# Side-chain replacements in a minibinder against a DUF4467 protein

The target was a DUF4467 domain-containing protein from Chryseobacterium.

Target sequence: MRGIVVFIMAFQLLSCQGKNQEKENCSKENAYNKITQIPEVSKAVNTYKTDKHQIIFTVDEGDYKNKKYYIIKEEQEGEFSNSVWNIFYVDKSDCSVSYYDSVSGDLMSLSQWRSLGKKMKKKYGKN

Starting binder: MREIKEELYNKVKSIRESSAKAVEDKEERPLKSYAYNQLLPLLSIDELDDDIIEEIRMAVKILGDEEISDLYEKLIA

Co-folded model of the target and the binder:
């Protein structure tokens, strides 16, 4: 019995730019899914959602500084009124995600947004 | 203490709507905005457990507003 070992070159699935696929697939549904899959967002849903305090996501469209965005609000039904946890802007051209600071009207990166939460805990957290 | 919690909620809501005009400090504005954005949904929860109260406390400290701080102290008294 003759066995022949064929050398098979392994191809990396990462050789193509994944960003091209994200750009090509930046539909309203893809933007919504991208936001709901952010770990901090999904953690908040699991932590604060109750039968009385549903968390909902609304999707709108708008412009910011001559670019077109999906505008996604994370809202909580509350005892007094609906409250907004977060507002995200998803650039329609490349599906990149920004956090909207509703006080200043500025956009910031997710990394900047995450650092604000860490800074608050570092400054005044008990543990 | 639902009445105190509602008063605190309404005060935070009223200040948040006017605060964009007042903040010129590029280093402090994002952190205060973050704290405002956390407070409204936290205060809307019916029953405030210790973990939620801790999140509220941290945000109140960041804001440094005298009236909000006074209402917070009444809430937890």
């Amino acid at each position: 019995m003759r066995g022949i070992v064929v050398f098979i070159m392994a191809f990396q699935l990462l050789s193509c730019q994944g960003k091209n696929q994200e750009k090509e697939n930046c539909s309203k549904e893809n933007a919504y899914n991208k936001i709901t899959q952010i770990p901090e967002v999904s953690k908040a849903v699991n932590t604060y959602k109750t039968d009385k305090h549903q968390i909902i996501f609304t999707v709108d469209e708008g412009d910011y500084k001559n670019k077109k965005y999906y505008i996604i609000k994370e809202e909580q039904e509350g005892e007094f009124s609906n409250s907004v946890w977060n507002i995200f802007y998803v650039d329609k051209s490349d599906c990149s995600v920004s956090y909207y600071d509703s006080v200043s009207g500025d956009l910031m990166s997710l990394s900047q947004w995450r650092s604000l939460g860490k800074k608050m805990k570092k400054k005044y957290g008990k543990n | 203490m639902r009445e105190i919690k509602e008063e605190l909620y309404n005060k935070v809501k009223s200040i948040r709507e006017s605060s964009a005009k007042a903040v010129e400090d590029k280093e402090e504005r994002p952190l205060k905005s973050y704290a405002y954005n956390q407070l409204l949904p936290l205060l809307s929860i019916d029953e405030l457990d210790d973990d939620i109260i801790e999140e509220i406390r941290m945000a109140v400290k960041i804001l440094g507003d005298e009236e909000i701080s006074d209402l917070y102290e009444k809430l937890i008294a």

All structures and binding changes described here were predicted by computer, and none was measured.

## The third helix and the loops

After R57A, in the binder's third helix, predicted affinity was lower than at the start. Arg57 had hydrogen-bonded to the backbone of target Tyr124 and lain against Lys126, despite their like charges. Alanine kept neither contact, so arginine's reach probably helped hold this end of the target.

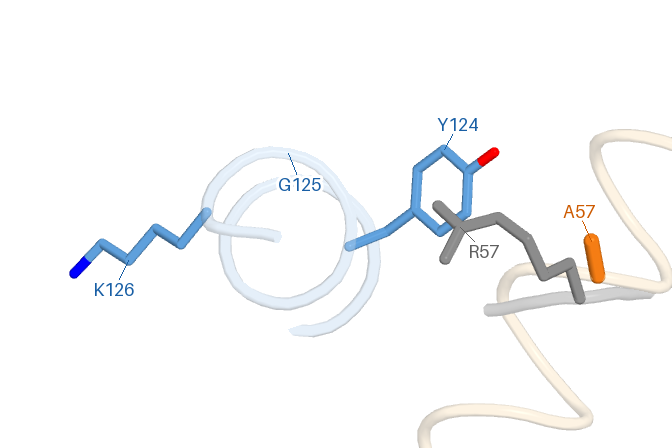
R57A beside target Tyr124, Gly125 and Lys126, with the old side chain gray, the new one orange and target residues blue. In every panel, a dashed line is a polar contact in that particular model; the text counts only contacts that most of the models share.

For K21F+E47R, the predicted call was better. Neither loop position had made a lasting contact before. Now Phe21 rested on target Val103, a natural hydrophobic partner, and Arg47 hydrogen-bonded to the backbone of target Thr47. Either could have supplied the gain, and both were carried forward.

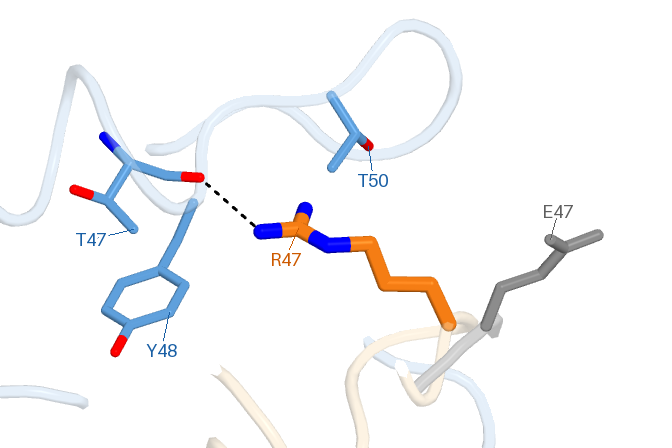
E47R near target Thr47, Tyr48 and Thr50.

## The second helix and its neighbours

Where L40Q+L42N was made, modelled affinity fell sharply. Position 40 only grazed target Ser83 with either side chain. Leu42, however, had nestled against target Tyr48 and Trp85, and asparagine let go of both. A small polar group plausibly suited those rings poorly, although Gln40 may have shared the blame.

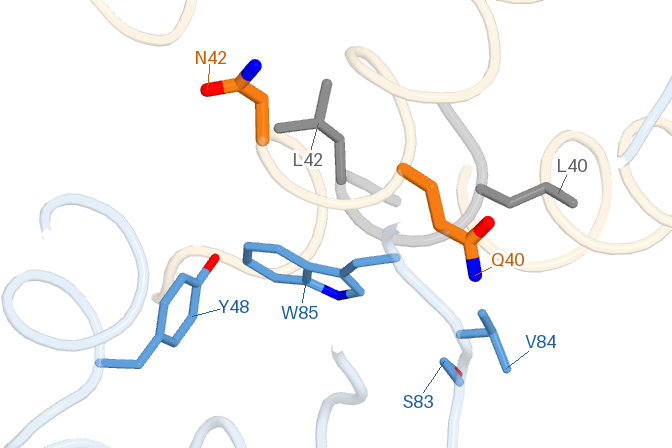
L42N and L40Q with target Tyr48, Ser83, Val84 and Trp85.

Scoring placed P41E+R47H far below the best design so far in predicted binding. Glu41 touched target Trp85 as proline had, but brought a charge up to the ring, while His47 lost the bond to target Thr47. The binder's first helix also shed contacts with target Glu79, Phe80 and Ser81. The two replacements' effects could not be separated.

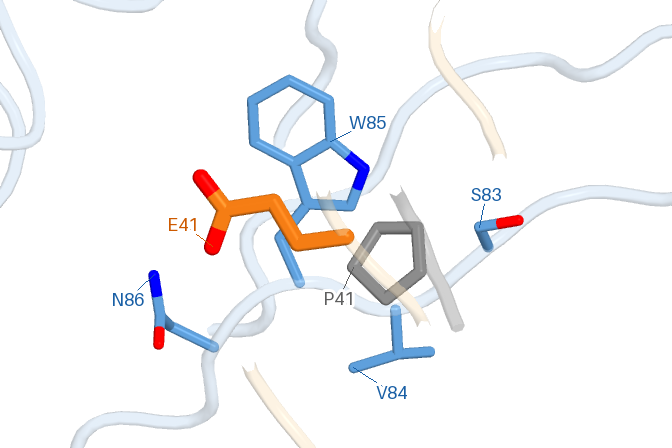
P41E beside target Ser83, Val84, Trp85 and Asn86.

Against the target, P41G+I62V made for a better binder in the model, and both replacements were kept. Gly41 gave up proline's packing on target Trp85, while binder Gln38 settled against that ring. In the third helix, Val62 retained isoleucine's contacts with target Met120 and Tyr124. Smaller residues may have eased the fit, but neither was tested alone.

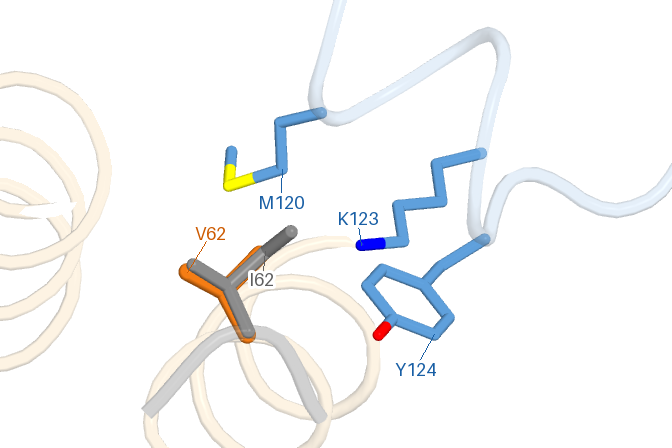
I62V with target Met120, Lys123 and Tyr124.

## The first helix

Predicted binding after E6K was on par with that of the best design so far, so Glu6 stayed. Both side chains leaned on target Phe80. The indifference to charge suggested that this contact relied on the aliphatic stem they share.

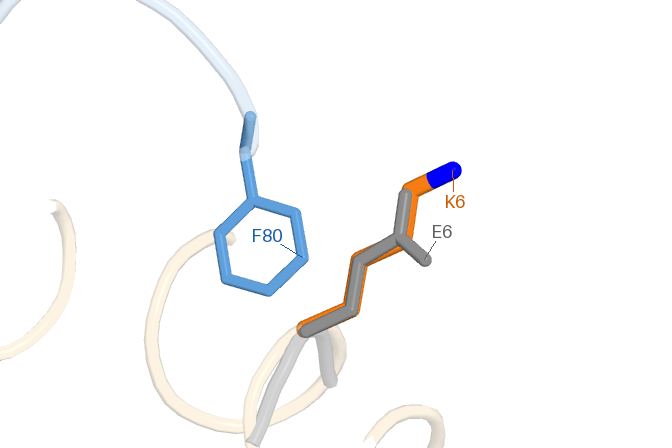
E6K next to target Phe80.

After R16F, computed affinity was much lower. Arg16 had hydrogen-bonded to target Ser102, whereas phenylalanine packed against Ser102 and Val103. Elsewhere, binder Pro30, Gln38 and Ile45 lost contacts with target Met108, Trp85 and Gln76, respectively. The rigid ring may have disturbed how the binder sat.

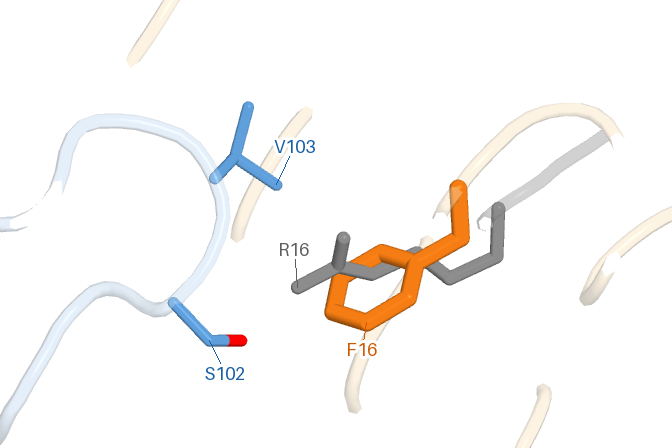
R16F beside target Ser102 and Val103.

## The second helix and the following loop

For Y34V+S44R, the model's call was worse. Tyr34 had covered target Trp113, Leu116 and Gly117; the smaller valine kept only Leu116 and picked up Tyr99. Arg44 traded serine's hydrogen bonds with target Glu79 and Ser83 for bonds to Ser81. Either the reduced hydrophobic cover or the rearranged bonding could have been responsible.

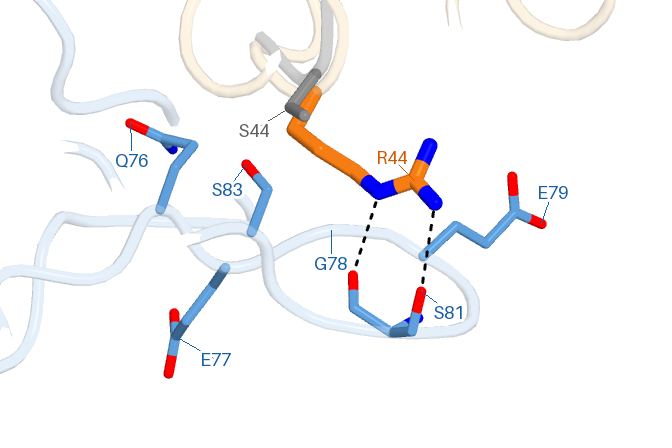
S44R among target Gln76, Glu77, Gly78, Glu79, Ser81 and Ser83.

Where D46L was made, predicted affinity dropped steeply. From the loop, Asp46 had hydrogen-bonded to target Thr50 and His53 and touched Glu79. Leucine, whose side chain cannot form hydrogen bonds, found no stable partner, and binder Leu42 came away from target Tyr48. The aspartate apparently anchored this region.

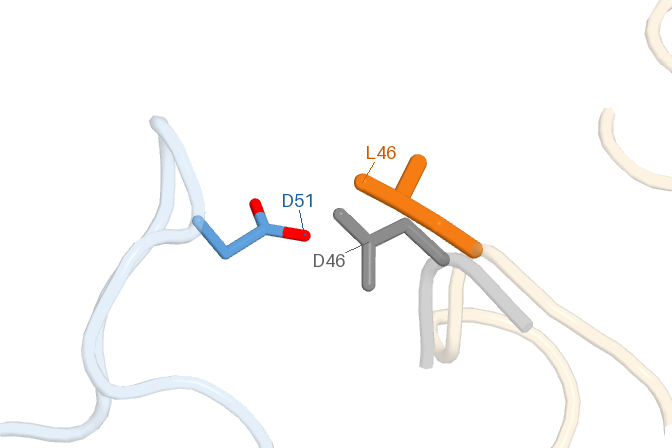
D46L near target Asp51, with the old binder superposed on the new pose.

## Around target Tyr124 and Thr47

The computed ranking put K61E level with the best design so far, and it was not kept. In the third helix, lysine and glutamate both lay against target Tyr124, suggesting that the side chain's carbons mattered more than its charge.

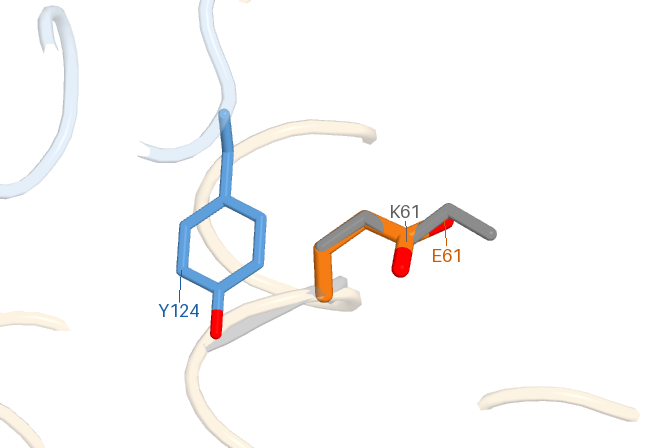
K61E against target Tyr124.

L40N+E54K made for a far worse binder by prediction. Asn40 preserved leucine's backbone hydrogen bond to target Ser83. Glu54 had touched target Lys126 and bonded to its backbone, but lysine only brushed Gly125. Charge repulsion was one possible cause. Another was losing Leu40, since both variants that made this position polar fared badly.

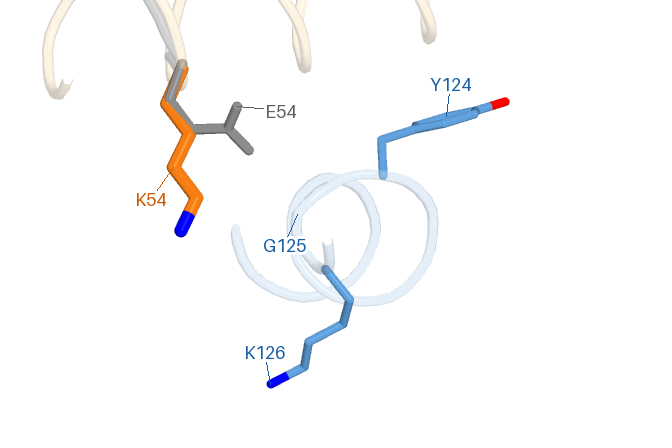
E54K near target Tyr124, Gly125 and Lys126.

Modelled binding after R47K matched that of the best design so far, and arginine stayed. Lysine kept the hydrogen bond to the backbone of target Thr47 and also touched Thr50. Either long, basic donor seemed to serve.

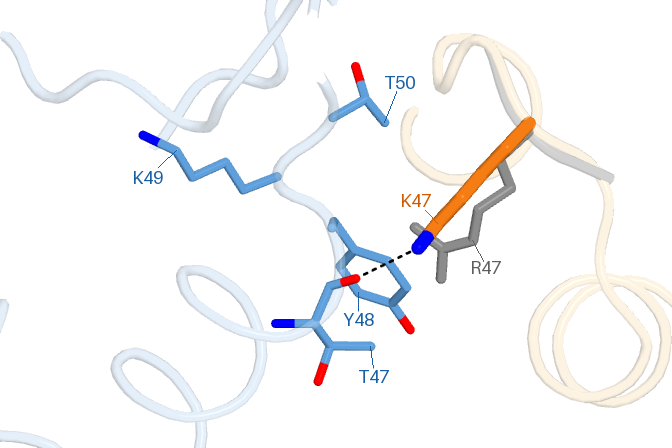
R47K with target Thr47, Tyr48, Lys49 and Thr50.

## Around target Leu116 and Ser102

After P30A, early in the second helix, predicted affinity was higher, and this variant became the best design so far. Proline had touched target Met108 and Leu116, while alanine kept only Leu116. Binder Arg16, meanwhile, gained a bond to the backbone of target Ser102 and a contact with Val103. Removing the proline ring may have let the binder settle more comfortably.

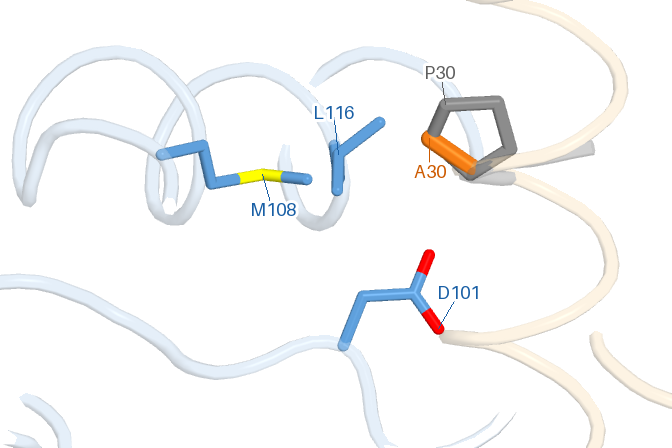
P30A with target Asp101, Met108 and Leu116.

For R16K+E54G, the predicted call was no difference, and neither was adopted. Lys16 lost arginine's hold on target Ser102 and Val103, and Gly54 left target Lys126. Those contacts looked dispensable, so the earlier penalties probably owed more to introducing Phe16, and Lys54 or Asn40, than to removing Arg16 or Glu54.

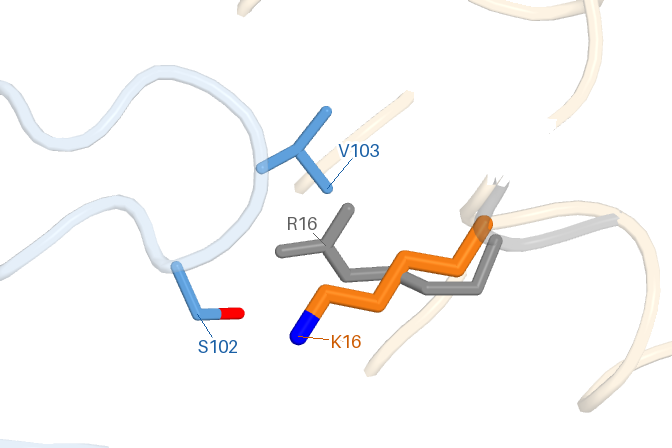
R16K beside target Ser102 and Val103.

## The third and first helices

Where M58Q was made, computed affinity was preserved, and methionine stayed. It had spanned target Met120, Lys121, Tyr124 and Gly125, whereas glutamine reached only the last two. A new hydrogen bond from binder Glu55 to target Tyr48 may have compensated.

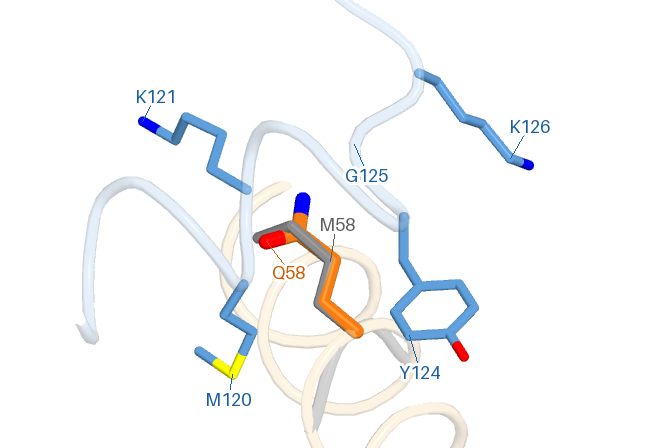
M58Q with target Met120, Lys121, Tyr124, Gly125 and Lys126.

E6K, now on the Ala30 background, was again predicted to be level with the best design so far and was not kept. Lysine still rested on target Phe80 as glutamate had. Binder Ile52 lost touch with target Tyr48 at no evident cost.

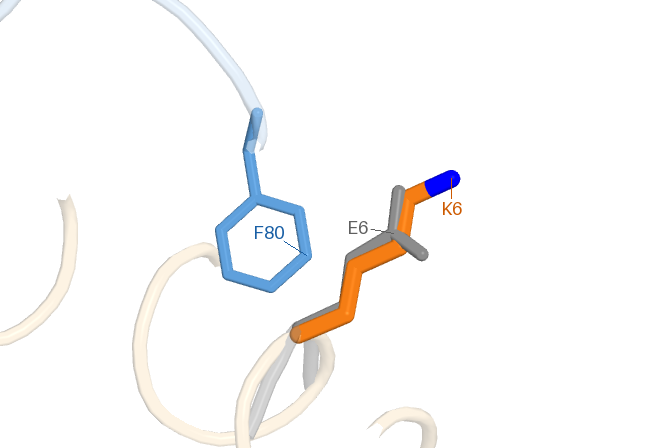
E6K beside target Phe80.

E54N+M58N left the binder's expected affinity essentially unchanged and was set aside. Asn54 released target Lys126, and Asn58 kept only Met120 of methionine's partners. Binder Arg57 also lost its bond to target Tyr124, so that bond alone probably did not explain the cost of R57A. New contacts from binder Gln38 to target Trp85 and Met120 may have offset these losses.

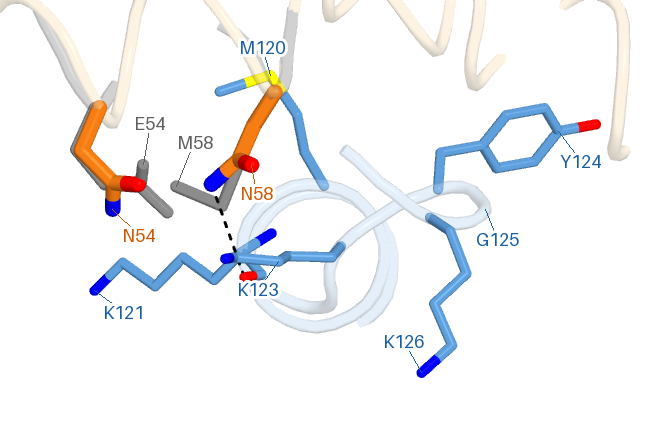
M58N and E54N near target Met120, Lys121 and Lys123 through Lys126.

## Around target Gln76 to Ser83

Predicted binding after S44N+A59F was worse than that of the best design so far. Asn44 kept serine's hydrogen bonds and added others to the backbone of target Gln76, Glu79, Phe80 and Ser81. In the third helix, Phe59 packed on target Met120, which alanine had scarcely reached. These gains did not explain the outcome, though binder Arg2 and Tyr9 did lose contacts with the target's Glu79 to Ser83 stretch.

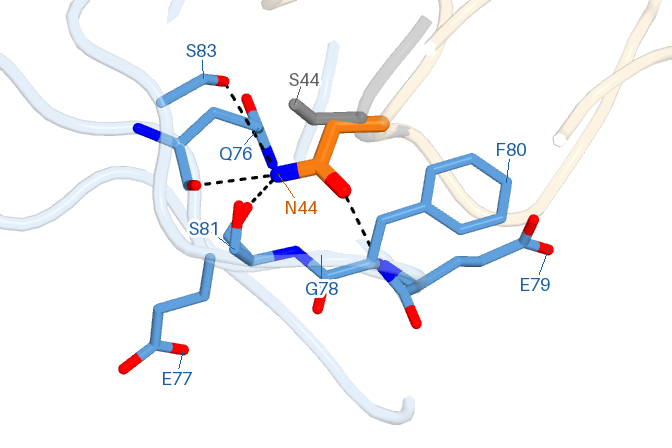
S44N among target Gln76 through Ser81 and Ser83.

After L42F+S44Y, modelled affinity was about the same, and the pair was not kept. Phe42 retained leucine's packing on target Tyr48 and Trp85, consistent with a hydrophobic preference there. Tyr44 exchanged serine's bonds with target Glu79 and Ser83 for bonds to Ser81, while binder Arg2 lost its hold on target Glu79 and Phe80. A large residue at 44 was therefore tolerable, at least alongside Phe42.

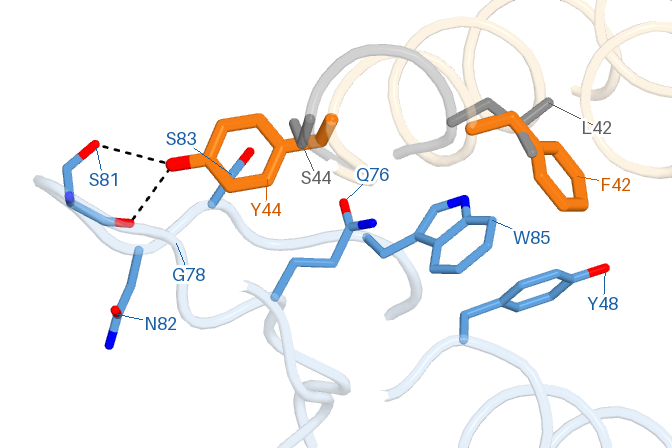
S44Y and L42F with target Tyr48, Gln76, Gly78, Ser81, Asn82, Ser83 and Trp85.

## The interface as a whole

The best design overall carried K21F+P30A+P41G+E47R+I62V. It was predicted to bind far better than the starting design, with a confidently modelled interface.

Final binder: MREIKEELYNKVKSIRESSAFAVEDKEERALKSYAYNQLLGLLSIDRLDDDIIEEIRMAVKVLGDEEISDLYEKLIA

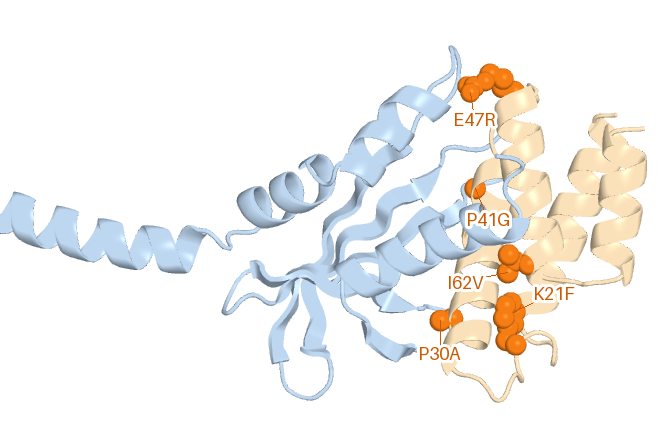
The final complex, with the target pale blue, the binder pale orange and the side chains that differ from the start as orange spheres.

The predictions favored hydrophobic cover over the target's aromatic patches: leucine or phenylalanine at binder position 42 for Tyr48 and Trp85, and probably Tyr34 for Trp113 and Leu116. Around these, they favored binder Asp46 bonding to target Thr50 and His53, arginine or lysine at 47 for the backbone of target Thr47, and Arg57 reaching the target's C-terminal end. Binder Arg2, Lys5 and Tyr9 held the target loop around Phe80 but were never varied.

A small alanine was preferred to proline at binder position 30. Phe21, Gly41 and Val62 were favored too, though only within pairs, and no variant replacing Ser44 improved on it. Positions 6 and 61 accepted either charge, 58 accepted polar amides, and 54 accepted glycine or asparagine.

The clearest things to avoid, by prediction, were phenylalanine at binder position 16, leucine at 46 and alanine at 57. Polar residues at 40 or 42, Glu41, His47 and Lys54 were also suspect, having appeared only in strongly disfavored pairs. Extra contacts alone did not reliably improve predicted binding to this target.